Side-chain swaps in a minibinder against a DUF2922 protein

The target is a DUF2922 domain-containing protein from Eubacteriales, or possibly one domain of it.

Target sequence: MAKSLIMVFQNEAGKNVSISIPNVKDEITENDVKVVMQNIIEKNIFTSTGGDLITIMSAQVVNRDVQELSVR

Starting binder sequence: DVETIDLSGDDPDSKLKFKNPVIDKLARRFFRRKKGKSSRAAQRLLRSIFREAKEKAKKEKDKEKREELAKNTKEVQELALVLMDLMEEEEEEQ

In silico complex, binder last:
């Protein structure tokens, strides 16, 4: 079962920007994610159409189940 | 419409939006190529790819640009290690 972490930031223009990480561990904690998001803002190494990422907005873990169907 | 930075490596045309375009190109290559690798193999790949960036920085004649590239390279490399710590290791075939 593949899980993705979606971290949502707000840029200088007030628009949301998300960063998606695939295949995250089951045992990640809210604090682990918060530390990473703070690091991203502090390093300020990303850009967006609306400027720098300046605010942490939300984070979510998305589960995806895939069922392969026999079509041959 | 939400702007998305996808670190999966599934779309080779997707820009990762790193401020430095040289670093962005190298990071796209890293995330694309690390798929299916163990944490140890991915760390070796990261070091190899970003060594190229460090060598290019040494050749930059403008001191300010050279220092900026070296700083950005280190910071992106550090972030990549932190992000990989959140990700599940994929098992390598023996």

All structures and binding effects here are computed, not measured.

In the Glu90Thr variant of the binder, predicted recognition of the target is intact. The loop glutamate only grazes target Asn23 and threonine finds no steady partner, so little seems at stake. The starting design remains the parent.

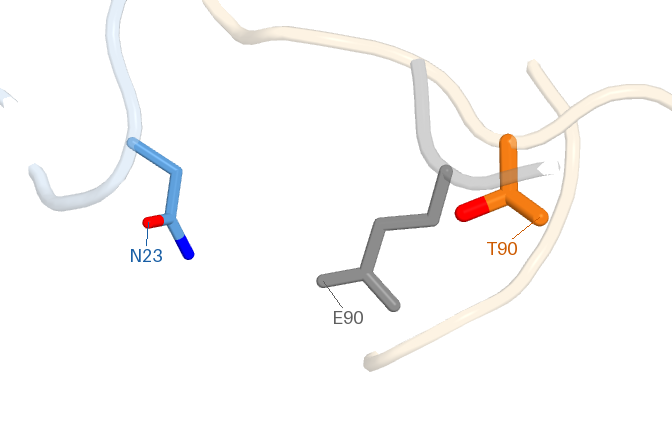
Glu90Thr near target Asn23, with the old side chain gray, the new one orange and target residues blue. Dashes in these pictures mark polar contacts in a single prediction; the description keeps to bonds found in a majority of the models.

Re: Asp6Glu, Lys19Arg, Leu86Tyr and Glu88Met, the binder is predicted to hold the target far more loosely. No reliable complex emerges. In the parent, Lys19 lies along target Asn44 through Thr47 and forms a salt bridge with Asp52, while Leu86 rests on target Ile28 and Val36. Larger side chains may fit these sites poorly, but no swap is isolated. The parent stays.

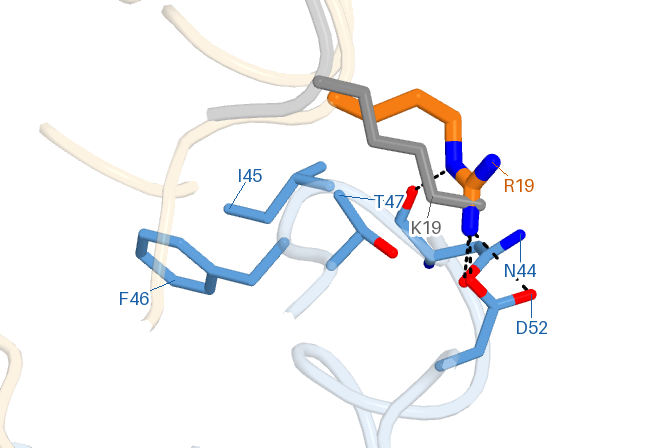
Lys19Arg with target Asn44, Ile45, Phe46, Thr47 and Asp52.

Think of Leu7Ala, Lys17Arg and Phe18Val as neutral for predicted binding. Arg17 keeps the backbone hydrogen bond to target Thr47, and Val18 still meets target Ile45 and Phe46. Ala7 loses its hold on target Ile19 and Ser20, but the pose shifts and binder Leu16 reaches Ile19 and Phe46, perhaps compensating. The swaps are not kept.

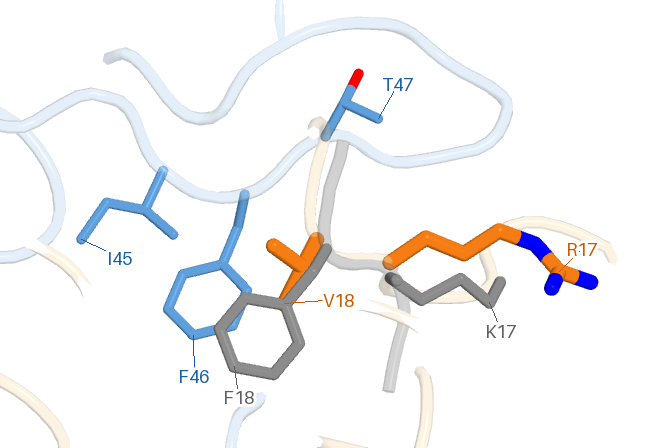
Lys17Arg and Phe18Val with target Ile45, Phe46 and Thr47.

In the Leu83Arg variant, predicted recognition is far poorer, with no dependable pose. Leucine on the binder's third helix sits against target Ile21. Arginine probably forces a long, charged side chain into a hydrophobic contact that cannot pay for its desolvation. The parent stands.

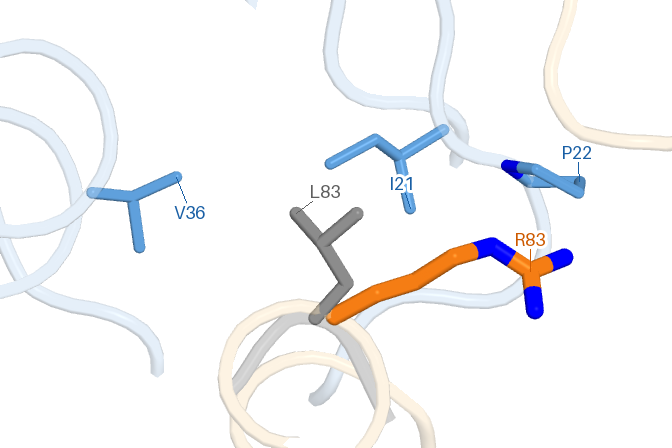
Leu83Arg with target Ile21, Pro22 and Val36.

Re: Leu16Val, the binder is predicted to grip the target more tightly. The loop leucine only brushes target Phe46, whereas valine settles against target Val17. Binder Leu7 now reaches Phe46, although Ile5 lets go of it. The shorter side chain may help the loop seat beside the target's strand. This variant becomes the parent.

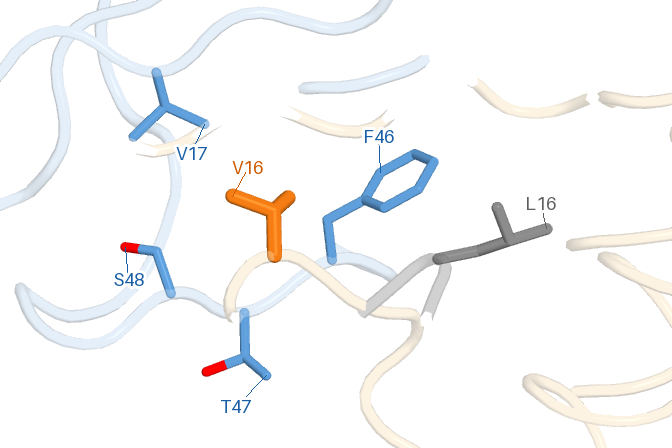
Leu16Val with target Val17, Phe46, Thr47 and Ser48, the old binder laid onto the new pose.

Think of Ile5Leu, Lys71Arg, Glu75Ala and Leu83Ile as an upgrade to predicted binding. On the binder's first strand, Leu5 keeps the backbone pairing with target Ser18 and Ser20 while trading Ile19 for Phe46. Ala75 nestles against target Lys43, which glutamate only skimmed. Ile83 retains target Ile21 but not Val36, and Arg71 has no steady partner. Better nonpolar fit is plausible, though the credit cannot be divided. All four swaps carry forward.

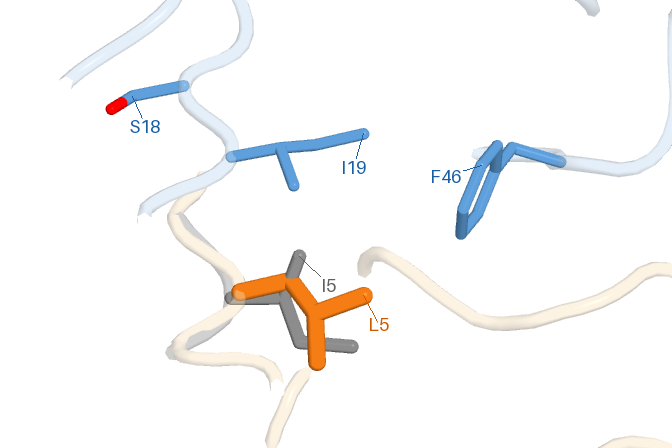
Ile5Leu with target Ser18, Ile19 and Phe46.

In the variant with Val16Leu, Phe18Tyr, Glu78Ser and Met87Ala, predicted recognition is poorer. Leu16 adds contacts with target Ser48 and Leu53, but Tyr18 loses target Ile45, Ser78 gives up the salt bridge to target Lys43, and Ala87 no longer covers target Ile21. These losses may outweigh the gain, and the parent stays.

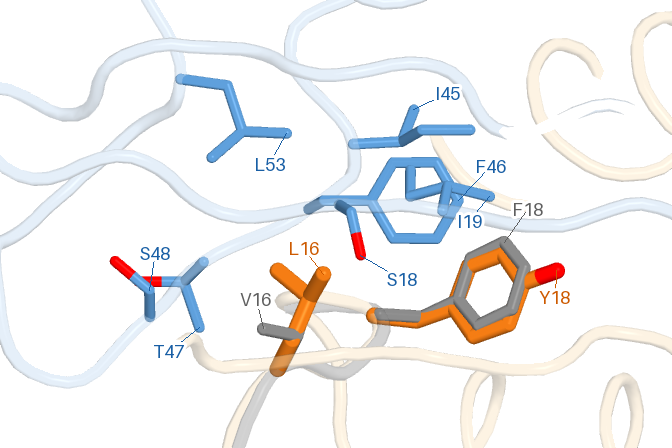
Val16Leu and Phe18Tyr with target Ile19, Ile45, Phe46, Ser48 and Leu53.

Re: Val2Ser, Lys17Arg, Val76Glu and Glu78Ala, the binder is expected to bind far more loosely, and no convincing pose is found. Val76Glu puts a charge where valine met target Ile45, Glu78Ala removes the partner of target Lys43, and Val2Ser replaces the side chain resting on target Asn16. Arg17 was tolerated earlier in other company, making it a less likely cause. The variant is dropped.

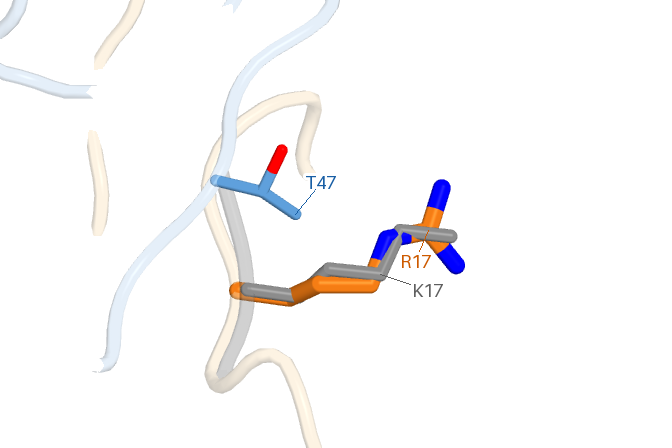
Lys17Arg with target Thr47.

Think of Phe18Leu as a neutral swap for modelled binding. Leucine covers target Ile45 and Phe46 as phenylalanine does, although binder Leu7 slips off target Ile21 and Phe46. Position 18 appears to need nonpolar surface more than an aromatic ring. The parent is unchanged.

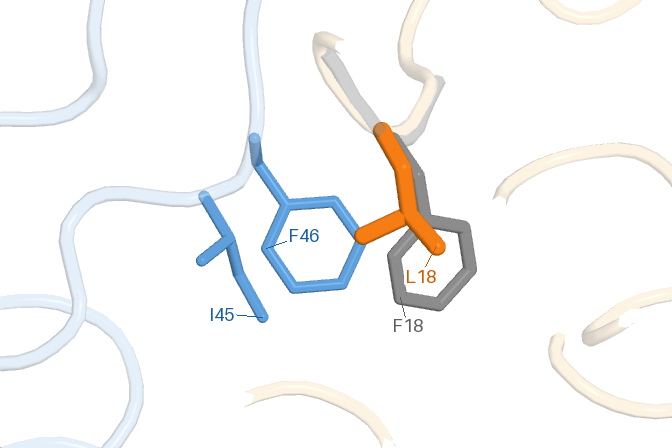
Phe18Leu with target Ile45 and Phe46.

In the variant with Leu5Phe, Ile83Thr, Asp85Thr and Met87Phe, predicted recognition is far poorer. Both phenylalanines add contacts, and Thr85 preserves the backbone-mediated bond to target Lys25. However, the smaller, polar Thr83 only skims target Ile21, and binder Glu88 loses its backbone bond to target Asn23. Those losses may outweigh the added packing. The parent stays.

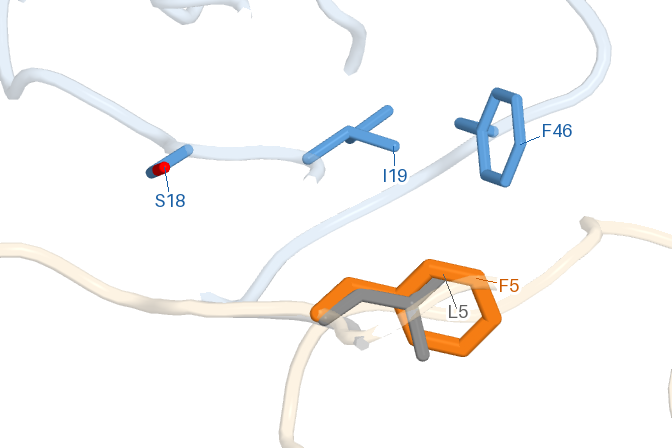
Leu5Phe with target Ser18, Ile19 and Phe46.

Re: Leu5Ile, Phe18Tyr, Leu86Met and Met87Leu, the binder is predicted to bind more loosely. Ile5 exchanges target Phe46 for Ile19, and Tyr18 again loses target Ile45. Met86 keeps target Ile28 and Val36 but drops Asp32, while Leu87 only grazes target Ile21. Even conservative swaps seem to erode the fit when combined, and none is kept.

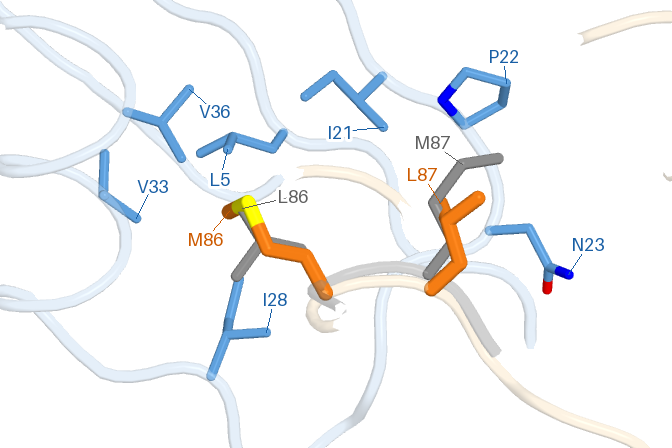
Leu86Met and Met87Leu with target Ile21, Pro22, Asn23, Ile28 and Val36.

Think of Leu5Ile, Met87Asp and Glu88Asp as a large downgrade to predicted binding. Ile5 keeps its strand pairing, but neither aspartate holds a steady contact, so position 87 leaves target Ile21 and position 88 leaves target Asn23 and Lys25. Short acidic side chains probably suit neither that hydrophobic spot nor nearby target Asp26. The parent stands.

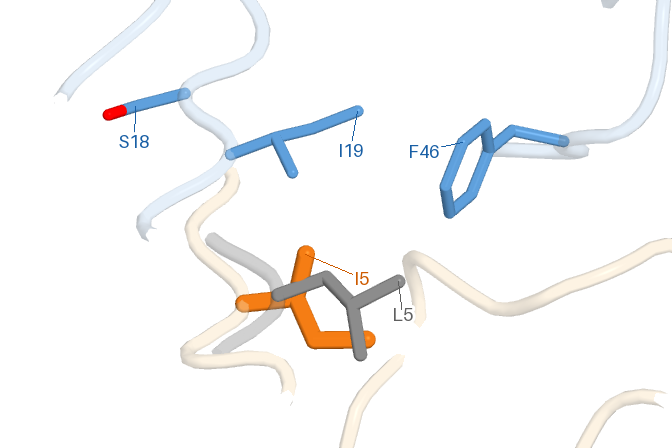
Leu5Ile with target Ser18, Ile19 and Phe46.

In the variant with Asp6Thr, Asn72Gln and Val76Ala, predicted recognition is better. Threonine, which generally favors strands, rests on target Ser20 where aspartate made only glancing contact. Gln72 remains marginal. Ala76 largely withdraws from target Ile45, but binder Ala75 takes up that contact and Arg71 hydrogen-bonds to the backbone of target Lys43. Either strand or helix may be seating better. This variant becomes the parent.

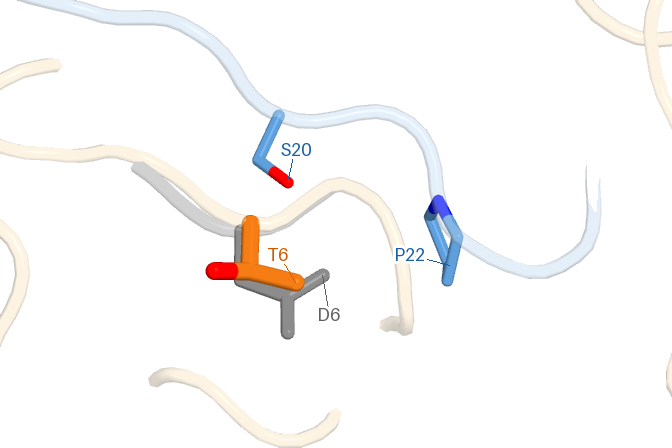
Asp6Thr with target Ser20 and Pro22.

Re: Glu3His, Lys19Arg and Glu90Phe, the binder is expected to hold the target more loosely. His3 loses glutamate's hydrogen bonds to target Ser18 and Thr49. Arg19 preserves the salt bridge to target Asp52 but not lysine's packing along Asn44 through Thr47, and Phe90 finds no partner. The pose shifts and binder Leu5 loses its pairing with Ser18, suggesting a frayed strand. The parent stays.

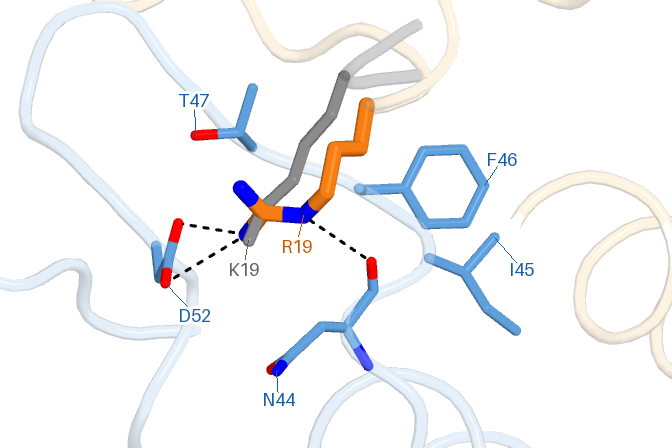
Lys19Arg with target Asn44, Ile45, Phe46, Thr47 and Asp52.

Think of Gln43Arg, Thr73Ala and Glu88Leu as neutral for computed binding. Binder positions 43 and 73 have no steady target contact before or after. Leu88 keeps the backbone bond to target Asn23, adds Val24 and removes a like charge near target Glu27. The contacts do not explain why this brings no gain. The swaps are not kept.

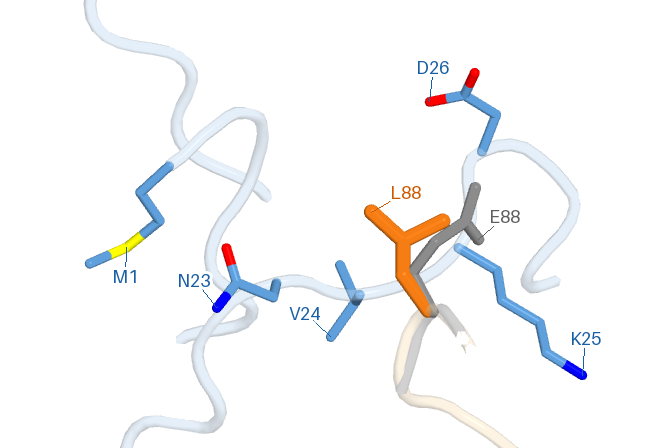
Glu88Leu with target Asn23, Val24, Lys25 and Asp26.

In the Thr73Ala variant, predicted recognition is intact. Neither side chain steadily engages the target from this helix position, which fits the unchanged outcome. The parent stays.

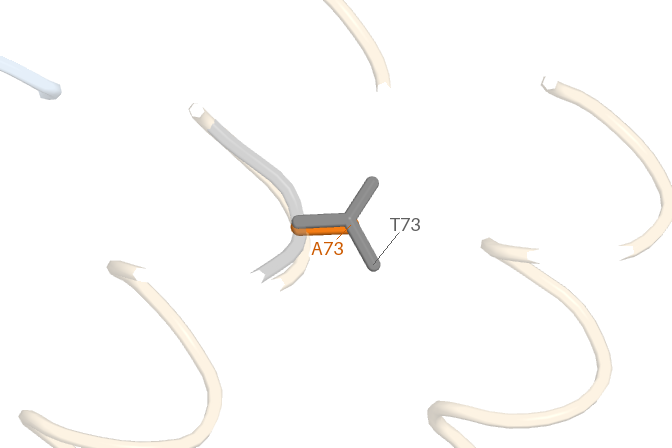
Thr73Ala, with no target residue close enough to draw.

The best design is this last parent, carrying Ile5Leu, Asp6Thr, Leu16Val, Lys71Arg, Asn72Gln, Glu75Ala, Val76Ala and Leu83Ile. It has a confidently modelled interface and is predicted to bind far better than the start.

Final binder sequence: DVETLTLSGDDPDSKVKFKNPVIDKLARRFFRRKKGKSSRAAQRLLRSIFREAKEKAKKEKDKEKREELARQTKAAQELALVIMDLMEEEEEEQ

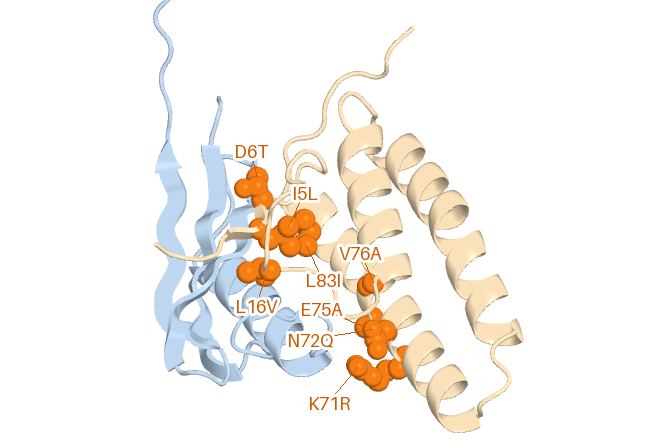
The final complex, with the target pale blue, the binder pale orange and side chains that differ from the start as orange spheres.

The predictions favor a binder that pairs its backbone with target Ser18 and Ser20, Ile45 and Thr47, and Asn23 and Lys25, and covers the hydrophobic surface between them. Around the binder's first strand, that means Glu3 bonding to target Thr49, Leu5 on target Phe46, Thr6 on target Ser20 and a compact Val16 against target Val17. Position 18 suits phenylalanine or leucine over target Ile45 and Phe46, while Lys19 supplies both packing and a charge for target Asp52.

Along the third helix and the loop after it, the favored binder has alanines at 75 and 76 near target Ile45, Glu78 opposite target Lys43, and nonpolar Leu79, Ile83, Leu86 and Met87 across target Ile40, Phe46, Val36 and Ile21. Positions 73 and 90 look permissive.

The clearest thing to avoid is arginine at binder position 83. Threonine there, tyrosine at 18, arginine at 19, acids at 76 or 87, and loss of Glu3 or Glu78 also accompany weaker predicted binding, though only in combination with other swaps.